# Nanobody design against a Eubacteriales cyclic nucleotide-binding domain-containing protein

Target sequence (possibly one domain of the protein): MQAINNYASSLSNIKMITMDEARKIEQDRSPLGKFIIKEGSQYIAMDNTTGDACVGHFSSYEECMSYLNSENEALEIGSVKAVLEVSVSELNMLKHALSRYIDRENSSELSRKQELSMYRRIRKMLDFYYAR

Starting nanobody, numbered sequentially rather than by an antibody scheme: QVQLQESGGGLVQAGGSLRLSCAASGSISFISNMGWYRQAPGKQRELLASITFFGTTNYADSVKDRFTISRDNAKNTVYLQINSLKPEDTAVYYCNSWRSRSLREREEYWGQGTQVTVSS

In silico complex, binder last:
């Protein structure tokens, strides 16, 4: 537990805080940052990187980390999105692979939401190219 | 998908009290802000009270001395204690839940409502 928490803090600058600290941040909208609160058997993630104090609550620390890290599409670098050049045939292969991956057992609600968003984007691109 | 279910409404005499409840179920990981609205016949729906996940409350001026919002996060339930009821408080009372993902982006859910009728 401690080693995992230390690792997460060093990579994403995510801080474990108390319920009282979270309430104060929610009220003050400061400091900016990403936070996790353990409350009994529940974990609460707070994303205050924009001052919105957005909250999600989960049954595990890993779900909180996944939620908080998903807001950084530039993967903590805060920089350029990657570009992948693919044929329509390759895009279909990616769609099929992703659709099978989405149906895996024991996926979290957060992971599935992200994966479905990507699937819908790929689907829209294919619909454009296959316009009837 | 989030479902909100209100309860605790009914017929009450003027000067009486009711405690309304709203339980959230379904995909509740992102339930954070909850609130109560009411709508009387021929009027617009009005915000009465709201409460954040961590307990910060806000009240409409018209009700702040009579109504109290609270929540039990373990049960994903919000409550509205409504005291010193007047015939003017007769309305359908709605539970609402929302969260902001950004300054311009908001997810919002509504219950079906519970009738409160105050007789003189």
């Amino acid at each position: 537990m401690q080693a995992i928490n230390n690792y997460a803090s060093s990579l994403s600058n995510i801080k474990m805080i108390t319920m009282d600290e979270a309430r104060k941040i929610e009220q003050d909208r400061s400091p900016l940052g990403k936070f996790i609160i353990k409350e009994g058997s529940q974990y609460i993630a707070m994303d205050n990187t924009t001052g919105d104090a957005c909250v999600g609550h989960f049954s595990s620390y890993e779900e909180c980390m996944s939620y908080l890290n998903s807001e950084n599409e530039a993967l903590e670098i805060g920089s350029v999105k990657a570009v992948l050049e693919v044929s329509v045939s390759e895009l279909n292969m990616l769609k099929h692979a992703l659709s099978r991956y989405i149906d895996r057992e024991n996926s979290s609600e957060l992971s599935r939401k992200q994966e479905l968003s990507m699937y819908r984007r790929i689907r829209k691109m294919l619909d454009f190219y296959y316009a009837r | 998908q989030v479902q909100l279910q209100e309860s605790g409404g009914g017929l009450v005499q003027a000067g009486g009290s009711l405690r309304l409840s709203c339980a959230a179920s379904g995909s509740i990981s992102f339930i954070s802000n909850m609130g109560w609205y009411r709508q009387a016949p021929g009027k617009q729906r009005e915000l009465l009270a709201s409460i954040t996940f961590f307990g910060t409350t806000n009240y409409a001026d018209s009700v702040k001395d009579r109504f109290t919002i609270s929540r039990d996060n373990a049960k994903n339930t919000v409550y509205l204690q409504i005291n010193s009821l007047k015939p003017e408080d007769t309305a359908v009372y709605y539970c609402n839940s929302w969260r902001s993902r950004s300054l311009r982006e908001r997810e919002e859910y509504w219950g079906q409502g519970t009738q409160v009728t105050v007789s003189s």

All structures and binding changes described here were computed, not measured.

Candidate 1. The binder mutations were F30G in CDR1 and T56S in CDR2. The starting design could not be placed reliably on the target, so neither old residue had known contacts. Against the starting design, the variant lost on predicted affinity. Its position was also uncertain. Glycine removed an aromatic ring and serine only a methyl group, but this pair alone could not show which mattered.

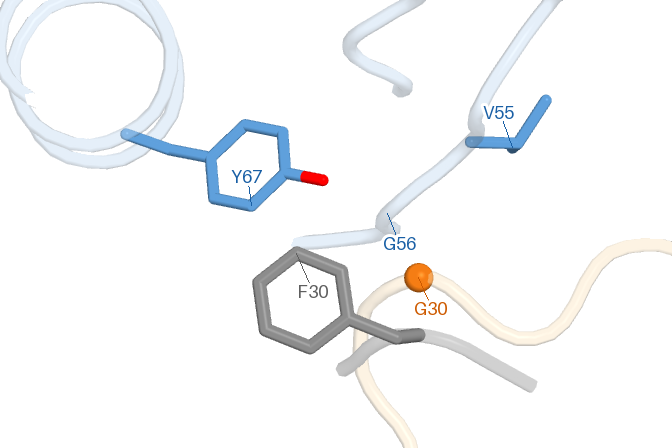
Binder F30G near target V55, G56 and Y67, with the old binder overlaid on the new pose (old side chain gray, new one orange, target residues blue). Each close-up shows one of several predicted models, with close polar atoms joined by dashes; the text counts only contacts that most of the models share.

Candidate 2. F54Y added a hydroxyl to a CDR2 ring, and S102P put a rigid residue into CDR3. The partners of both old residues were unknown. This variant of the binder was predicted to lose affinity. No dependable binding mode emerged, so contacts offered no explanation, and the starting design was kept.

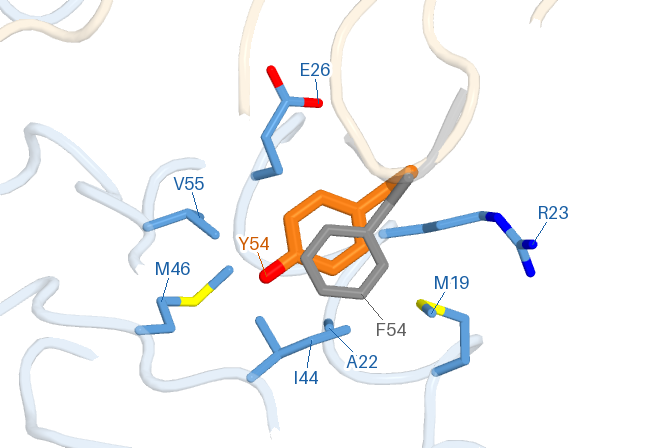
Binder F54Y with target M19, A22, R23, E26, I44, M46 and V55, the old binder overlaid on the new pose.

Candidate 3. S29Y placed an aromatic ring in CDR1, while F54M exchanged one in CDR2 for a flexible hydrophobic chain. Neither original residue had an established contact. The model indicated essentially unaltered binding to the target. The placement remained unresolved, and the tie could have reflected either two harmless mutations or opposing effects. Neither was carried forward.

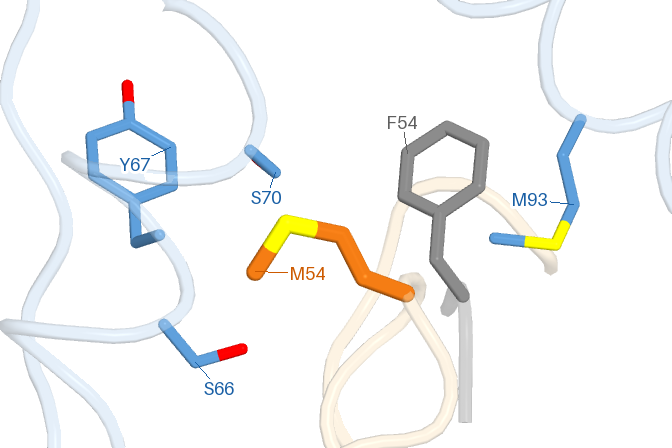
Binder F54M with target S66, Y67, S70 and M93, the old binder superposed on the new pose.

Candidate 4. T52K and F54K put two lysines into CDR2, replacing residues with no assigned partners. With these mutations, the target was expected to be held more weakly. Long, charged side chains may have suited the loop poorly, but without a trustworthy model of the complex the cause stayed open.

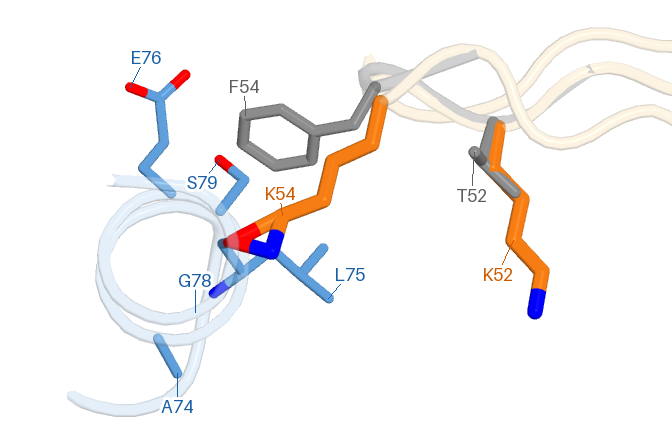
Binder T52K and F54K with target A74, L75, E76, G78 and S79, the old binder overlaid on the new pose.

Candidate 5. T52S, made alone, kept a CDR2 hydroxyl and removed the methyl group beside it. What the threonine touched was unknown. The change hurt predicted binding. The variant also lacked a reliable placement, so a role for the methyl, in packing or in shaping the loop, could only be inferred. The binder kept T52.

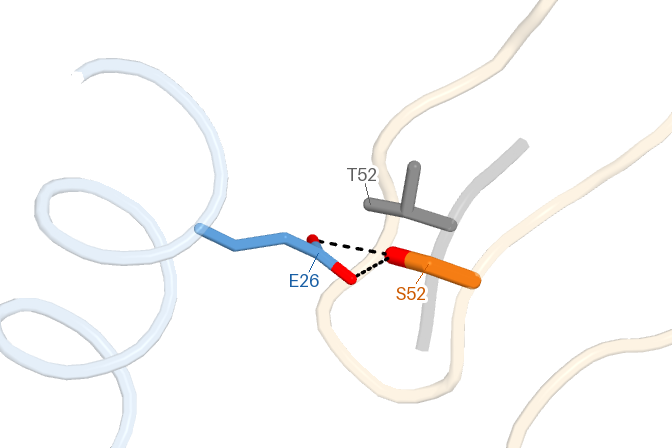
Binder T52S beside target E26.

Candidate 6. T56S was made on its own, again at a position with no defined contacts. Against the starting design, the variant roughly tied on predicted affinity and was not adopted. It could be placed on the target, with S56 just grazing target E26 and Q27. So marginal a contact fitted the lack of effect, and the tie pointed to F30G as the likelier cause of the loss in candidate 1.

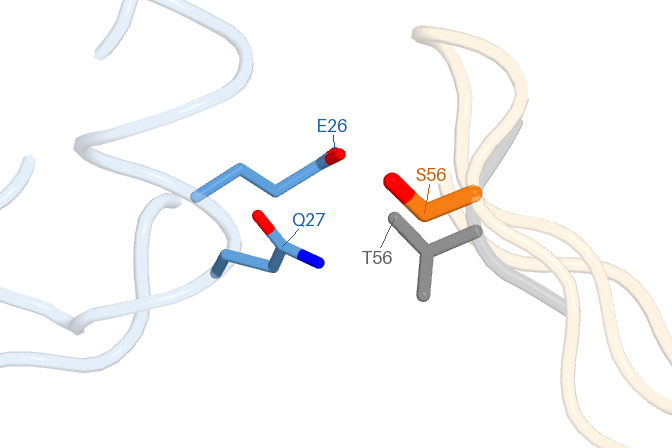
Binder T56S beside target E26 and Q27.

Candidate 7. F53Y added a hydroxyl in CDR2, and L103P constrained the CDR3 backbone. Neither old residue had a known partner. The variant gained predicted affinity and became the best design so far. It had a defined binding mode, in which Y53 hydrogen-bonded to target Q42 and lay against target I44 and H57, while P103 rested on target D52 and C54. The new polar contact and a stiffer loop were both plausible contributors, and their effects could not be separated.

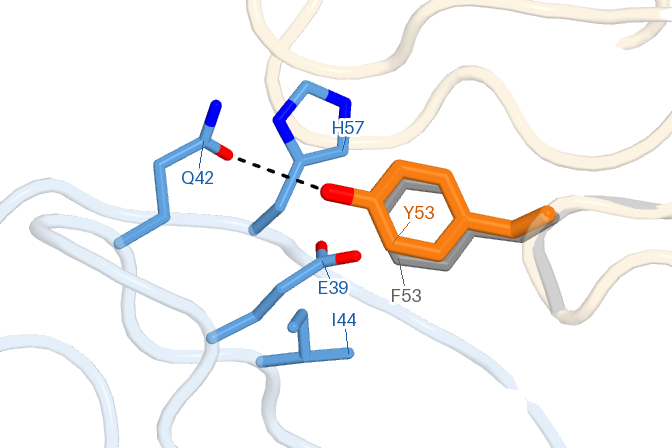
Binder F53Y with target E39, Q42, I44 and H57, the old binder superposed on the new pose.

Candidate 8. S29R and I31A both altered CDR1. Binder S29 had hydrogen-bonded to target H57 through its backbone and its hydroxyl, whereas I31 had only brushed that residue. The model reported impaired binding relative to candidate 7. R29 leaned on target H57 without those bonds, and A31 remained marginal. The binder shifted, giving Y53 contacts with target M19 and E39 but breaking its I28 bond to target H57, its F30 contact with target G56 and its T56 bond to target Q27. Either mutation may have unseated CDR1 from the target strand.

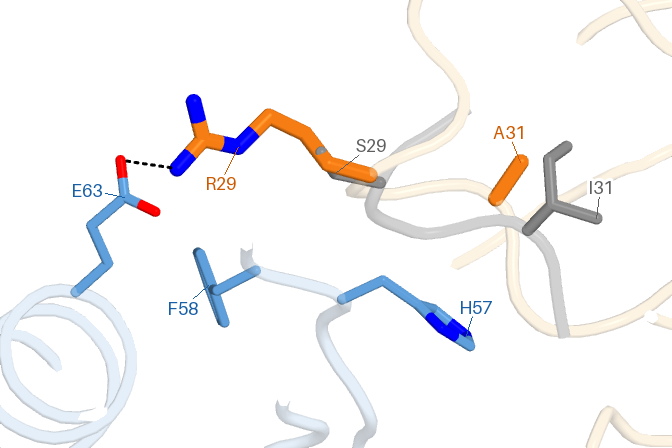
Binder S29R and I31A with target H57, F58 and E63.

Candidate 9. F30G was made alone in the candidate 7 background, where the binder's ring sat against target G56, F58 and Y67. With this mutation, the model expected a weaker hold on the target. The variant could no longer be positioned with confidence. F30 probably served as an anchor, since a target glycine leaves room for a ring to lie close to the strand and the neighboring aromatics offer it a nonpolar surface.

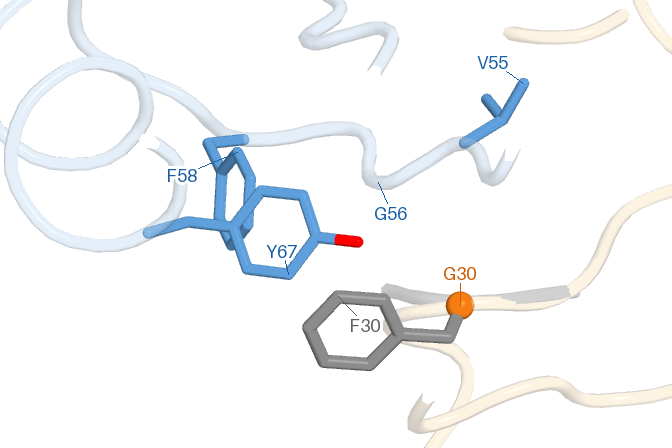
Binder F30G with target V55, G56, F58 and Y67, the variant overlaid on the earlier design's pose.

Candidate 10. F54L shrank a CDR2 side chain that lay between a target helix (M19, A22, R23 and E26) and target strand residues (I37, I44, M46 and V55). The change was computed to hurt binding, and F54 was kept. Leucine no longer reached target I37 or M46, although its backbone bonded to target R23. As the binder moved, T56 traded its bond to target Q27 for one to E26, S29 lost a bond to target H57, and P103 left target D52. The shorter side chain probably underfilled this largely hydrophobic pocket.

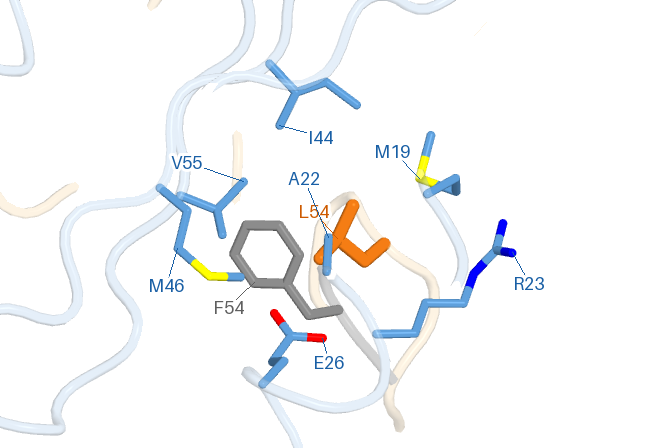
Binder F54L among target M19, A22, R23, E26, I44, M46 and V55.

Candidate 11. S29D was combined with T56N. Binder S29 had been hydrogen-bonded to target H57, and T56 had touched and bonded to target Q27. Against the best design so far, the variant won on predicted affinity, and both mutations were carried forward. D29 kept the backbone bonds to target H57 but not the one made by the serine hydroxyl. N56 lay against target R23 and bonded to its backbone and to target E26, while a shift in position cost Y53 its bond to target Q42. The amide's grip on the helix was a plausible source of the gain, though neither mutation was tested alone.

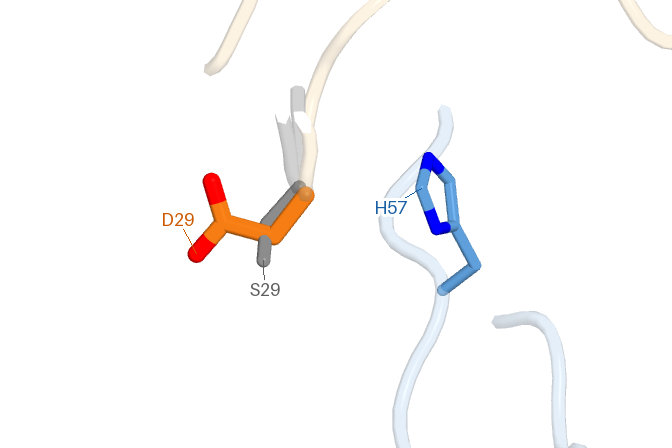
Binder S29D beside target H57, the old binder superposed on the new pose.

Candidate 12. S32N lengthened a CDR1 residue that had made no consistent contact with the target. The variant gained affinity in the prediction and became the best design so far. N32 hydrogen-bonded to target E26 and touched target V55. The binder's I31 backbone took over from I28 in bonding to target H57, and Y53 exchanged contact with target V55 for M19. Asparagine apparently had the reach that serine lacked, letting it donate a hydrogen bond to the glutamate.

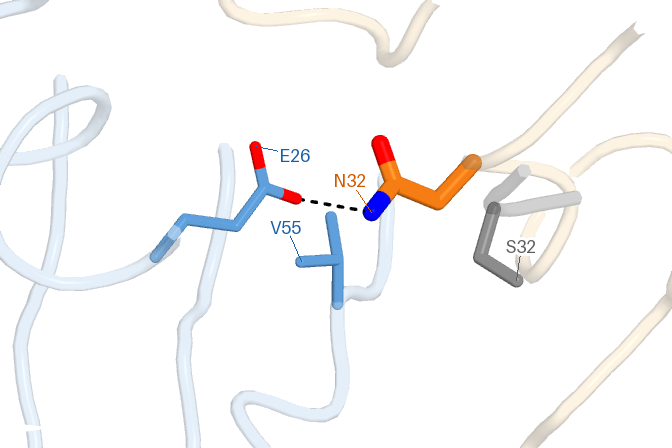
Binder S32N with target E26 and V55.

Candidate 13. T52A and N56L made two CDR2 side chains nonpolar. Both had hydrogen-bonded to target E26, and N56 also to the backbone of target R23. The model indicated severely impaired binding relative to candidate 12. A52 still touched target E26, and L56 lay against E26 and Q27. The binder shifted so that the backbones of Y53, F54 and L56 bonded to target E26, but N32 lost its bond to that residue and I31 its bond to target H57. The backbone bonds seemed a poor substitute for polar side chains around the carboxylate.

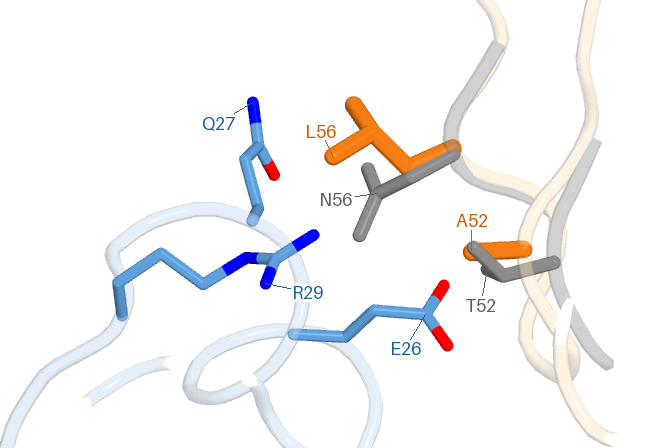
Binder T52A and N56L with target E26, Q27 and R29, the old binder overlaid on the new pose.

Candidate 14. F30S put a small polar residue in place of the binder ring that contacted target G56, F58 and Y67. With it, the target was predicted to be held far more weakly. S30 made only glancing contact with target H57. The binder's F54 backbone gained a bond to target R23, but N32 lost its bond to target E26 and R101 its backbone bond to target Y67. As with glycine, the likely cause was an emptied aromatic patch, here with effects that spread to CDR3.

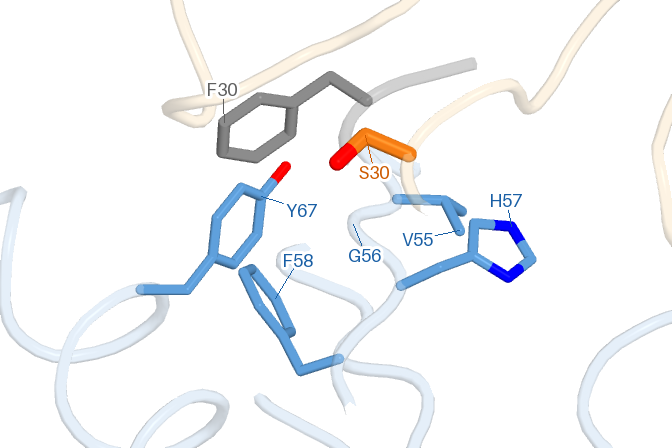
Binder F30S with target V55, G56, H57, F58 and Y67.

Candidate 15. D29R reversed a charge in CDR1, and F54W enlarged a ring in CDR2. D29 had paired backbone to backbone with target H57, and F54 had filled the pocket between the target's helix and strands. The pair greatly hurt predicted binding. R29 kept the pairing, added a bond to the target H57 backbone and touched target H57 and F58. W54 kept the pocket contacts and bonded to the backbone of target A53, while binder I31 lost its bond to target H57. These contacts did not explain so large a drop, although arginine at position 29 had also accompanied a loss in candidate 8.

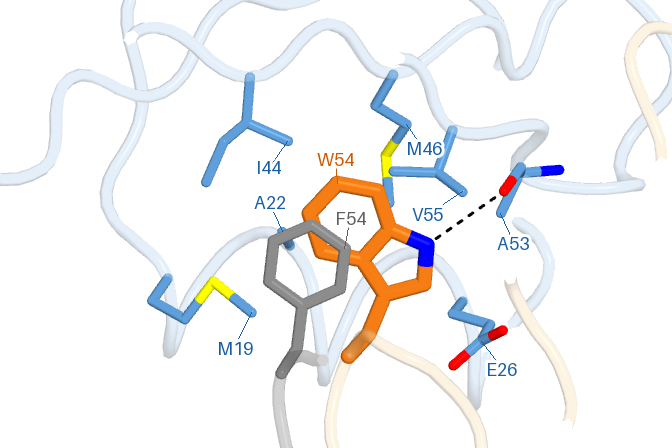
Binder F54W among target M19, A22, E26, I44, M46, A53 and V55.

Candidate 16. Y53I replaced the CDR2 ring that lay against target M19, I44 and H57, and E105R reversed a CDR3 charge with no lasting target contact. Against the best design so far, the variant lost heavily on predicted affinity. The binder adopted a different orientation, with I53 touching target I44 and H57 but not M19, and R105 still unengaged. A branched side chain may have been a poor substitute for the flat ring, though an indirect effect of the charge could not be excluded.

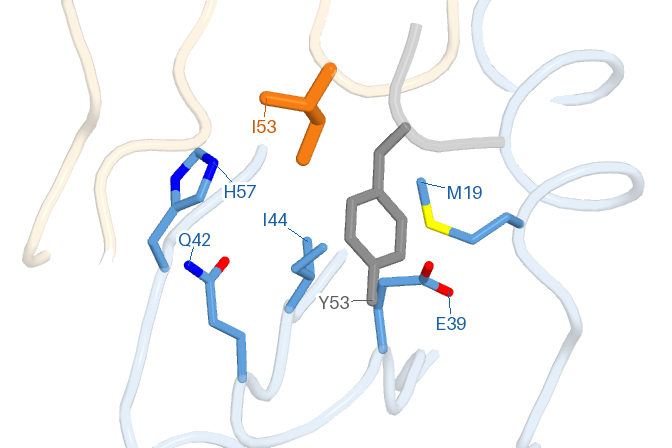
Binder Y53I with target M19, E39, Q42, I44 and H57.

Candidate 17. Y53A cut the same tyrosine back to a methyl group, and R104L replaced a CDR3 arginine that only skimmed target E73. The variant was predicted to suffer a large loss of affinity. A53 scarcely reached target M19, I44 and H57, and L104 found no steady partner. The binder slid, so that I31 bonded to target Q42 and R99 and S100 met target H57. Its D29 lost the backbone pairing with target H57, and F30 left target G56 and Y67. Removing the tyrosine ring was the likelier cause, but it was not isolated.

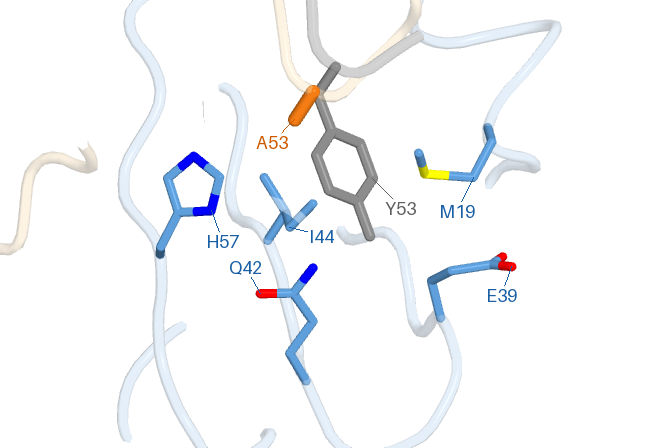
Binder Y53A with target M19, E39, Q42, I44 and H57.

Candidate 18. F30M replaced the binder ring on target G56, F58 and Y67, while Y53F removed the hydroxyl from the ring on target M19, I44 and H57. The model indicated strongly impaired binding, and neither mutation was kept. In a shifted complex, M30 touched only target F58, whereas F53 retained the tyrosine's partners. This suggested that a flexible chain could not cover the patch as F30 had, although the missing hydroxyl may also have contributed.

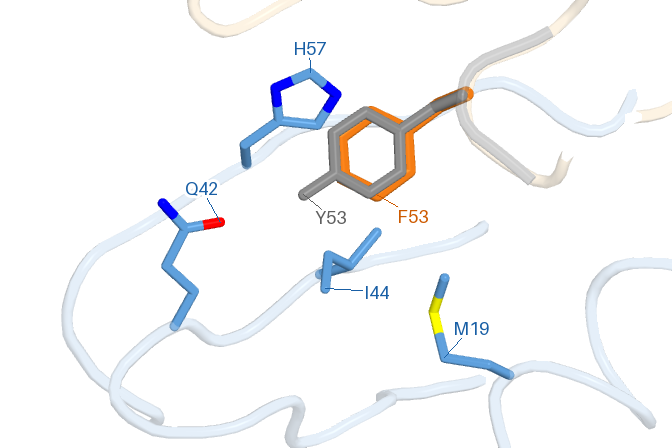
Binder Y53F with target M19, Q42, I44 and H57, the old binder superposed on the new pose.

The best design overall was candidate 12, which carried S29D, S32N, F53Y, T56N and L103P. Its predicted binding was far better than that of the starting design, and its interface was modelled with moderate confidence.

Final sequence: QVQLQESGGGLVQAGGSLRLSCAASGSIDFINNMGWYRQAPGKQRELLASITYFGNTNYADSVKDRFTISRDNAKNTVYLQINSLKPEDTAVYYCNSWRSRSPREREEYWGQGTQVTVSS

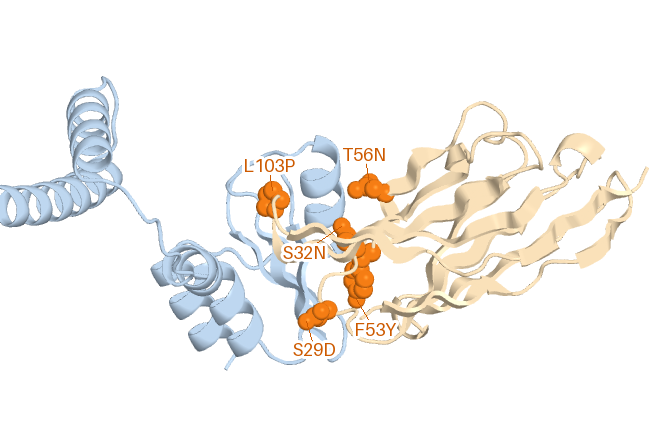
The whole final complex, with the target in pale blue, the binder in pale orange and the side chains that differ from the start as orange spheres.

For this target, the predictions favored a binder with three aromatic anchors. F30 covered target G56, F58 and Y67, and F54 filled the pocket around target M19, A22, I37, I44, M46 and V55. Both were supported by single mutations. Y53, lying on target M19, I44 and H57, was supported only by paired mutations.

Beside these rings, the predictions favored compact hydrogen-bond donors around target E26, supplied by binder N32, T52 and N56. The binder's backbone at D29 and I31 held target H57. In CDR3, P103 rested on target D52 and C54, and R101 engaged target Y67.

The predictions argued against small residues at binder position 30, leucine at 54 and serine at 52. Less certainly, because other mutations came with them, they disfavored arginine at 29, methionine at 30, tryptophan at 54, replacement of the tyrosine at 53, and nonpolar side chains at 52 and 56.